# Nanobody mutations against the FAD assembly factor SdhE

Target, SdhE: MADETELKRLYWHSRRGMLELDVLLVPFVQEVYPGLDAEDQARFRKLLECEDQDMFGWFMQRGEPEDADLRRMVRMILDRVQPD

Starting nanobody (numbered sequentially, not by an antibody scheme): EVQLVESGGGLVQTGGSLRLSCTASGSLASFFKLGWYRQVPGTQYELVAGIENKRSTFYEDSVKGRFTISRDNAKNTLYLQMNSLKPEDTGMYYCAGGRRGSSKESWGQGTQVTVSS

The two are predicted to dock like this:
């Protein structure tokens, strides 16, 4: 269960200073993360440890993470914002 | 490469105050976010306070109401004002931040804060 301080901490780490990442990560941490189960919350925290260029490639769908946890989380973030 | 340097640490009694300063070899304005972290040896780094531009965006629960993060662009300096210090605040304090176009945060070398009972 995430508390308010934990959410603000995650918001801090989700701010990458790159528009393409910020528009995906920041709304996800604010709107979706609090309702995730403990395992998916851990997966999101693991994703935040990745480098910006790796995440950019994954979110632009120029490849997938080899790690299954990261791959699940990338798909979840993309599914939230993609229409159809 | 921009280097960050902390100063202002020291030994202080419980209930005392310290002000930490952080300067950059370049402009602090190049950082979209800046923060103070602390570490007690053998533990993980803890984000204590964070600021984006001139608005504080994070304080750890244990420091709320006692610590204030601020920046002064004219002096090219980030501050952490620490009031009502407790022994639990003892640790090495680091200035760190993110710059646009950089994949990793910049970190200082740290300044020691020791709070005696």
């Amino acid at each position: 269960m995430a508390d308010e301080t934990e959410l603000k901490r995650l918001y801090w780490h989700s701010r990458r200073g790159m528009l393409e990442l910020d528009v995906l990560l920041v709304p996800f941490v604010q709107e979706v993360y609090p309702g995730l189960d403990a395992e998916d919350q851990a997966r999101f925290r693991k994703l935040l440890e990745c480098e910006d260029q790796d995440m950019f490639g994954w979110f632009m769908q120029r490849g997938e993470p080899e790690d299954a946890d990261l791959r699940r989380m990338v798909r979840m973030i993309l599914d939230r914002v993609q229409p159809d | 490469e921009v280097q960050l340097v902390e100063s202002g640490g020291g030994l202080v009694q419980t209930g005392g105050s310290l002000r930490l300063s952080c300067t950059a070899s370049g402009s602090l304005a190049s950082f979209f976010k800046l923060g103070w972290y602390r570490q007690v040896p053998g533990t993980q780094y803890e984000l204590v306070a964070g600021i984006e531009n001139k608005r504080s965006t994070f304080y750890e629960d244990s420091v709320k109401g006692r610590f204030t993060i601020s920046r002064d662009n004219a002096k090219n300096t980030l501050y952490l004002q620490m009031n009502s210090l407790k022994p639990e605040d003892t640790g090495m304090y680091y200035c760190a931040g993110g710059r646009r176009g950089s994949s990793k945060e910049s970190w200082g070398q740290g300044t020691q804060v020791t709070v005696s009972s």

All structures and effects on stability are computational predictions, with no experimental confirmation.

## Round 1: S103P

S103P is predicted to leave the stability of the complex about unchanged. Serine and proline alike only graze target D52 from CDR3, although binder Y37 gains a contact with target H13. The starting design remains the running best, and only a stabilizing round replaces it.

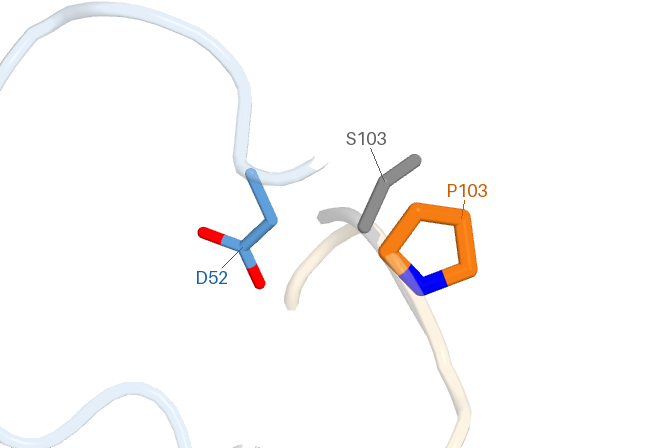
S103P near target D52, with the old side chain in gray, the new one in orange and target residues in blue. Only one of the repeated predictions is pictured each time, with dashes for its possible hydrogen bonds; the text follows the consensus of the predictions, so the two can differ.

## Round 2: N53D+F58Y

Together, the CDR2 mutations N53D+F58Y are predicted to destabilize the complex strongly. Binder F58 lies against target T5, K8 and R9, while N53 has no stable contact. The variant cannot be placed reliably, so neither the new charge nor the new hydroxyl can be singled out.

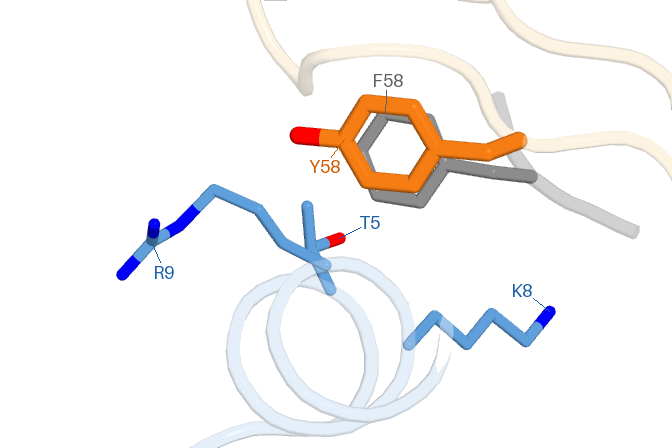
F58Y with target T5, K8 and R9.

## Round 3: F32N

F32N is predicted to destabilize the complex severely, leaving no dependable binding mode. In CDR1, F32 covers the target loop of R15, R16 and G17. A small polar amide probably cannot replace the broad face that the ring offers this loop.

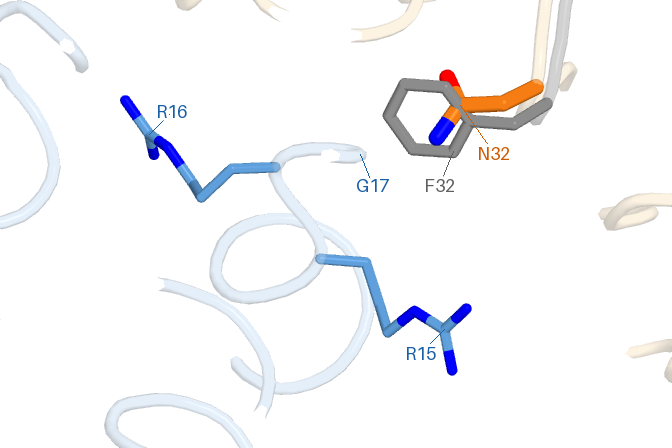
F32N with target R15, R16 and G17.

## Round 4: K54D+F58Y+K104G

K54D+F58Y+K104G is predicted to destabilize the complex. Binder Y58 keeps the phenylalanine's contacts, and position 54 makes no lasting contact with either charge. In CDR3, K104G trades a salt bridge with target E51 for a backbone hydrogen bond to target D52. Binder E60 also loses its salt bridge with target R9. These losses may outweigh new contacts from binder E52 to target W12 and binder G101 to target G17.

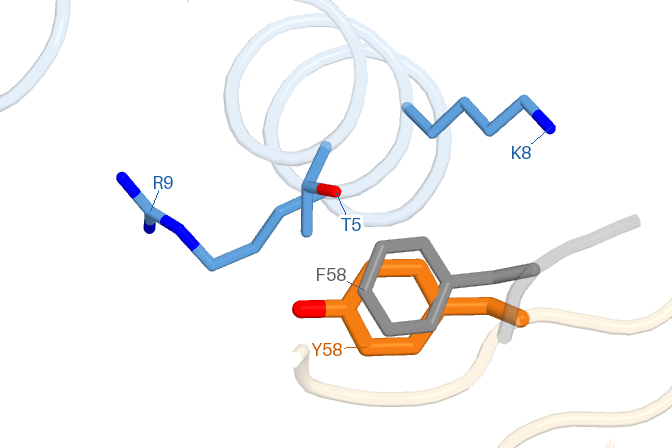
F58Y beside target T5, K8 and R9.

## Round 5: E52V+K54D+F58Y

E52V+K54D+F58Y is predicted to stabilize the complex and becomes the running best. Binder E52 formed a salt bridge with target R15, whereas V52 nestles against target Y11, W12 and R15. Binder D54 takes over that salt bridge and hydrogen-bonds to Y11, while Y58 keeps the ring's contacts.

Binder N53 gains a hydrogen bond to R15, as does the L34 backbone to W12. Binder Y37 swaps its hydrogen bond to W12 for packing, and the E60 salt bridge is lost. CDR2 plausibly benefits from a nonpolar residue beside the target's rings and an acid farther along, but no mutation is tested alone.

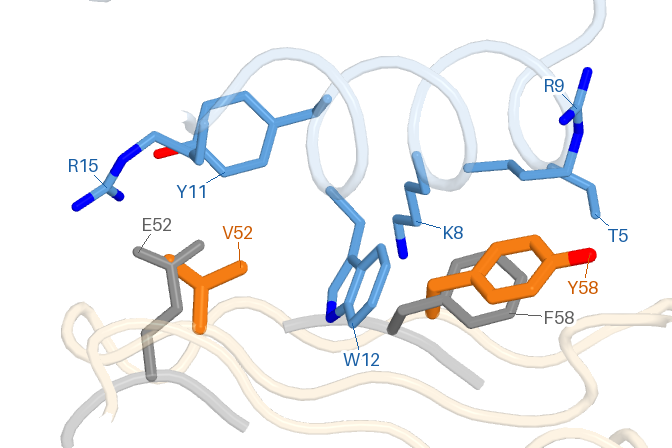
F58Y and E52V with target T5, K8, R9, Y11, W12 and R15.

## Round 6: L34W+G35M+R100Q

With L34W+G35M+R100Q, the complex is predicted to be strongly destabilized, and its arrangement becomes uncertain. In CDR1, the L34 backbone bonds to target W12 and G35 brushes it, while R100 in CDR3 only skims target G17. Added bulk near W12 is one possible cause.

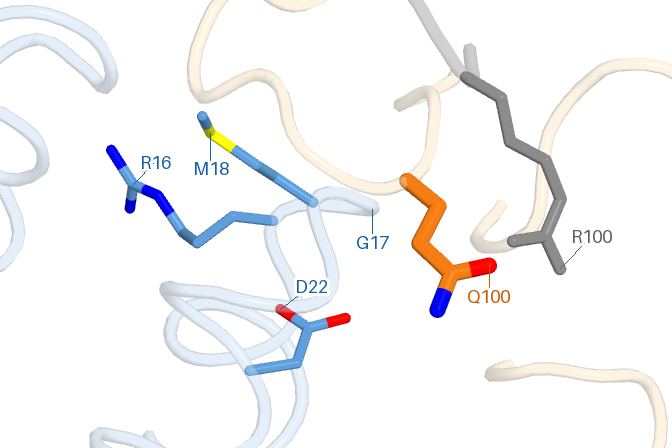
R100Q, overlaid on the earlier pose, with target R16, G17, M18 and D22.

## Round 7: K33R+L34I+Y58R

K33R+L34I+Y58R is also predicted to destabilize the complex greatly, with no reliable placement. Binder K33 lies along target W12 and R15 and hydrogen-bonds to their backbones. The mutations could disturb those bonds, the neighboring L34 backbone bond or the packing of Y58.

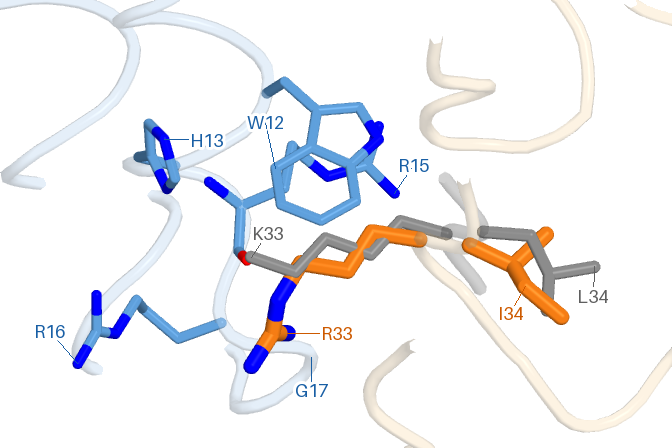
K33R and L34I, overlaid on the earlier pose, with target W12, H13, R15, R16 and G17.

## Round 8: G50S

G50S alone is predicted to destabilize the complex sharply, and the binding mode becomes unclear. This CDR2 glycine makes only a faint contact with target W12. There may be no room for a side chain, or the backbone may need glycine's flexibility.

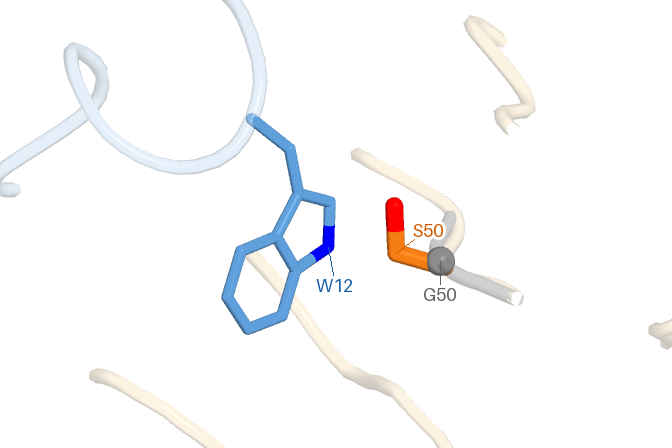
G50S, overlaid on the earlier pose, with target W12.

## Round 9: Y58Q

For Y58Q, the prediction is a heavily destabilized complex without a settled orientation. The binder's tyrosine rests on helical target residues T5, K8 and R9. Glutamine probably lacks the flat surface needed to cover their nonpolar portions.

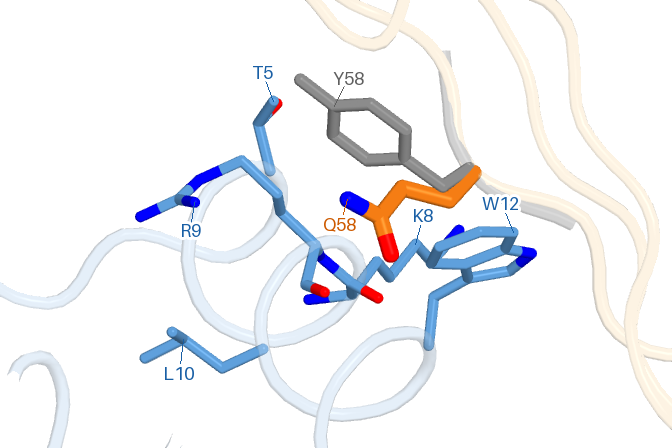
Y58Q, overlaid on the earlier pose, with target T5, K8, R9, L10 and W12.

## Round 10: S56P+S103N+E105D

S56P+S103N+E105D is predicted to destabilize the complex. Binder N103 adds hydrogen bonds to target E51 and the Q53 backbone, but P56 loses the serine's contact with target Y11, and D105 loses a marginal one with W12. Binder V52 also leaves both rings, and N53 no longer bonds to target R15. The CDR3 gains apparently do not repay the losses in CDR2.

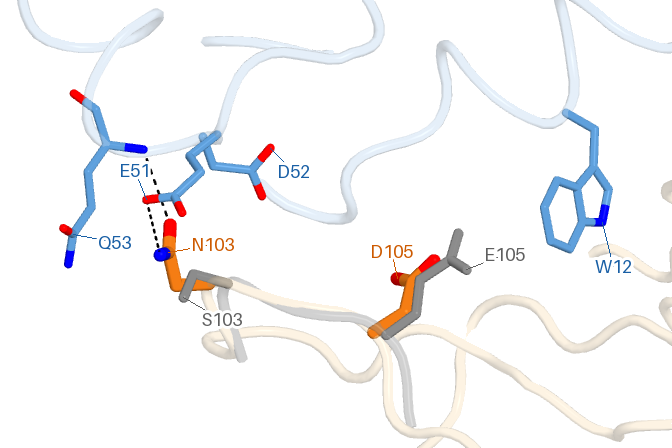
S103N and E105D with target W12, E51, D52 and Q53.

## Round 11: V52R+Y58R

V52R+Y58R is predicted to destabilize the complex severely, yielding no trustworthy arrangement. Two packing residues in CDR2 become positively charged, one beside target R15 and the other beside target K8 and R9. Repulsion and lost packing are both plausible causes.

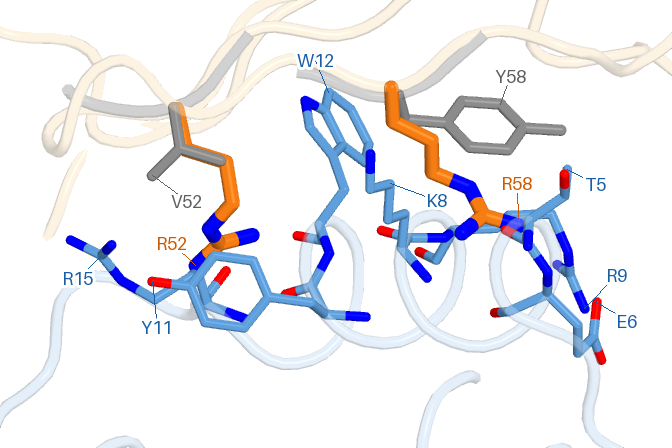
V52R and Y58R, overlaid on the earlier pose, with target T5, E6, K8, R9, Y11, W12 and R15.

## Round 12: G35A+I51K+V52F

The combination G35A+I51K+V52F is predicted to destabilize the complex strongly, and the nanobody shifts. Binder A35 now presses on target W12, K51 stays marginal, and F52 touches target W12 and R15 but misses Y11. CDR3 gains bonds to target G17 and D52, while binder L34 and Y37 lose their contacts with W12 and N53 its bond to R15. Larger side chains may be crowding the site.

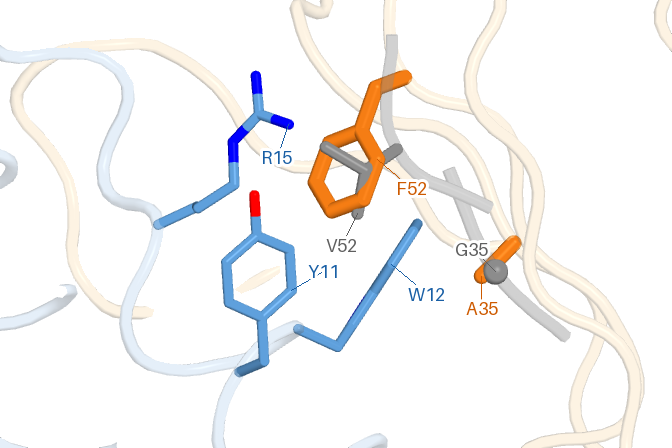
V52F and G35A with target Y11, W12 and R15.

## Round 13: Y58N

Y58N is predicted to destabilize the complex greatly, leaving the nanobody's position unresolved. Like glutamine, asparagine presumably cannot stand in for a ring over target T5, K8 and R9.

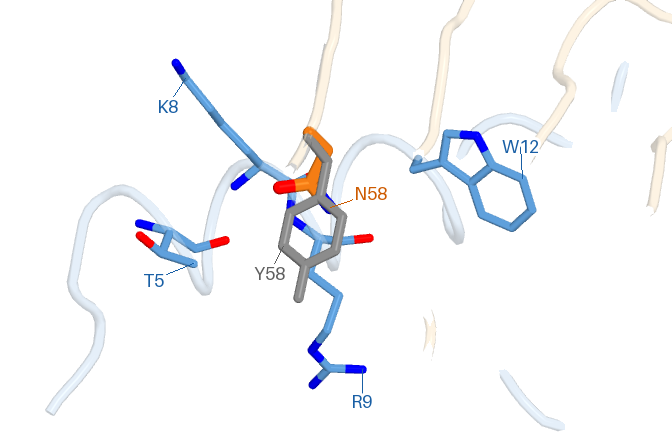
Y58N, overlaid on the earlier pose, with target T5, K8, R9 and W12.

## Round 14: L34K+G50S+V52T

Under L34K+G50S+V52T, the complex is predicted to be sharply destabilized, with no credible binding mode. All three binder positions border target W12, and each becomes more polar. G50S had this effect alone, so the round says little about the other two mutations.

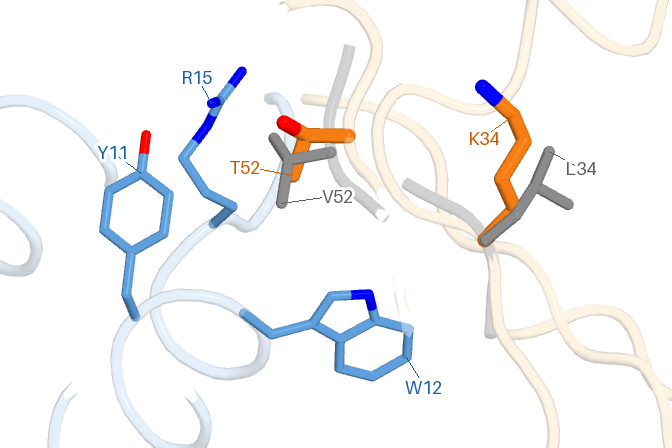
V52T and L34K, overlaid on the earlier pose, with target Y11, W12 and R15.

## Round 15: E105L

E105L is predicted to stabilize the complex and joins the running best. The CDR3 glutamate only brushed target W12, whereas leucine sits firmly against it. A nonpolar side chain likely suits the indole ring better than a carboxylate does.

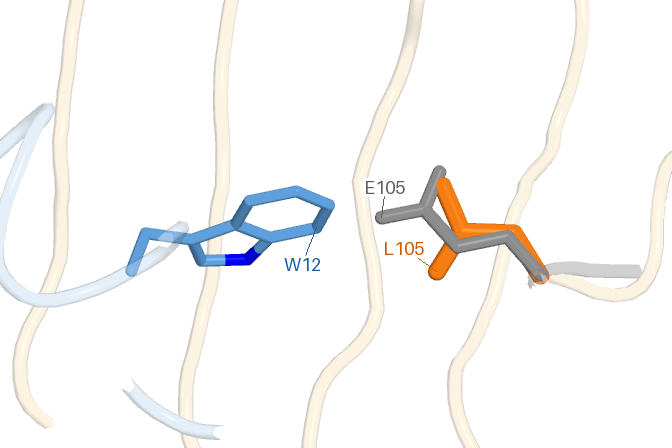
E105L with target W12.

## Round 16: Y58R

On its own, Y58R is predicted to destabilize the complex severely, and no reliable pose emerges. It removes the ring and brings positive charge toward target K8 and R9. Since neutral amides also fare badly here, losing the ring may be explanation enough.

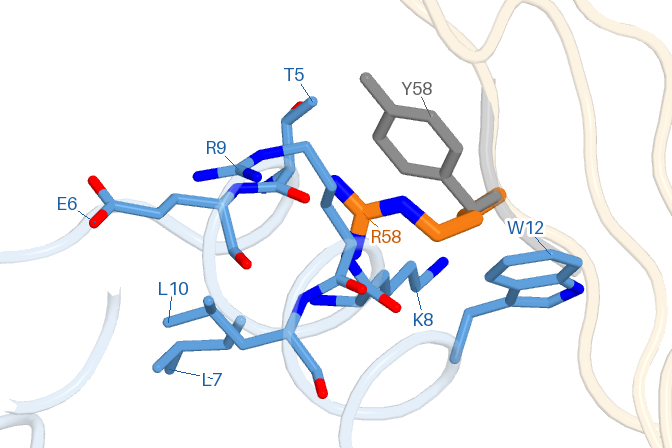
Y58R, overlaid on the earlier pose, with target T5, E6, L7, K8, R9, L10 and W12.

## Round 17: R100P

R100P is predicted to make little difference to stability and is not kept. The CDR3 arginine skims target G17 and L19, and proline skims only G17, so little contact seems to be at stake.

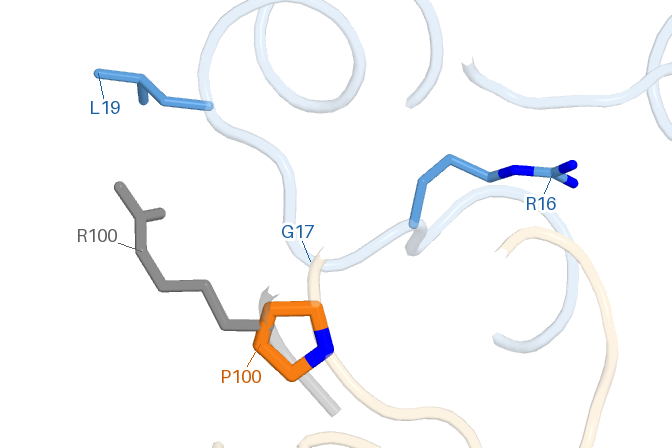
R100P with target R16, G17 and L19.

## Round 18: S102V+K104G

S102V+K104G is predicted to stabilize the complex, and both CDR3 mutations enter the running best. Binder V102 loses the serine's faint contact with target D52, and G104 gains one. Unlike in round 4, K104 has no salt bridge to lose. The contacts do not explain the improvement.

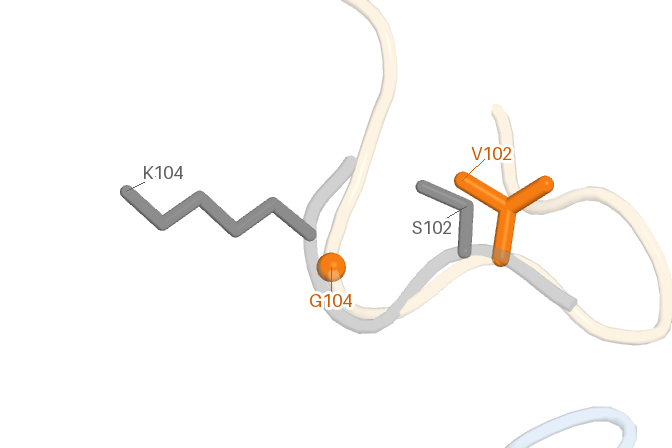
K104G and S102V, with no target residue close enough to be drawn.

## Round 19: S56T+T57I+R100P

Stability is predicted to stay about the same with S56T+T57I+R100P, so these mutations are not kept. Binder T56 still meets target Y11, while I57 and P100 remain marginal at target K8 and G17. A new backbone hydrogen bond from binder G101 to target G17 may offset one lost between binder I51 and target W12.

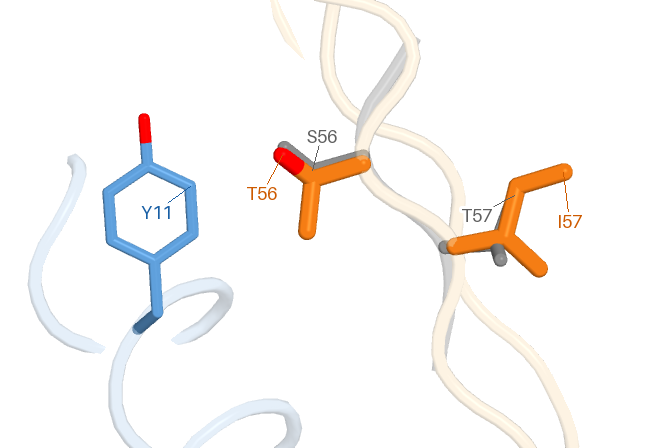
S56T and T57I with target Y11.

## The final design and what SdhE favors

The overall best comes from round 18 and carries E52V+K54D+F58Y+S102V+K104G+E105L. It is predicted to form a far more stable complex than the starting design, with a confidently modelled interface.

Final sequence: EVQLVESGGGLVQTGGSLRLSCTASGSLASFFKLGWYRQVPGTQYELVAGIVNDRSTYYEDSVKGRFTISRDNAKNTLYLQMNSLKPEDTGMYYCAGGRRGVSGLSWGQGTQVTVSS

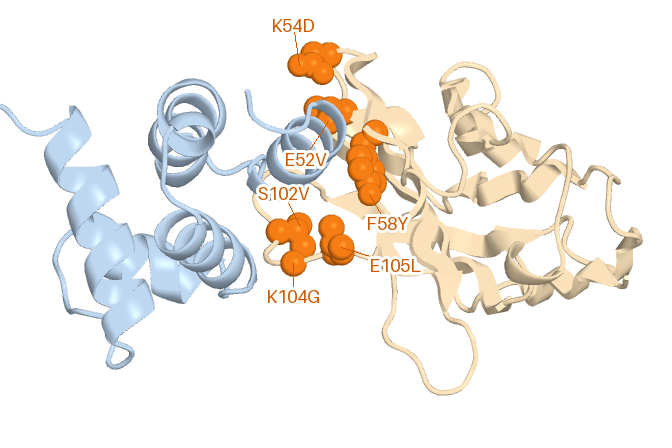
The final complex, with the target in pale blue, the binder in pale orange and side chains that differ from the start as orange spheres.

The predictions favor a close, largely nonpolar fit around target W12, supplied by binder Y37, L47, V52 and L105. Binder K33 hydrogen-bonds to the target backbone there, and the L34 and I51 backbones bond to W12. Glycine is favored at binder position 50, and added bulk at 34, 35 or 52 appears risky, though it is tested only in combinations.

Aromatic rings are favored at binder position 32, over the target R15–G17 loop, and at 58, over target T5, K8 and R9. In the best design, binder N53 and the acidic D54 engage target R15, D54 and S56 meet target Y11, and framework D61 and K64 hydrogen-bond to target T5.

The predictions argue against replacing either ring with an amide, or placing arginine at position 58 against the basic helix. Binder positions 100 and 103 each tolerate proline, and extra CDR3 hydrogen bonds appear not to compensate for contacts lost around target Y11, W12 and R15.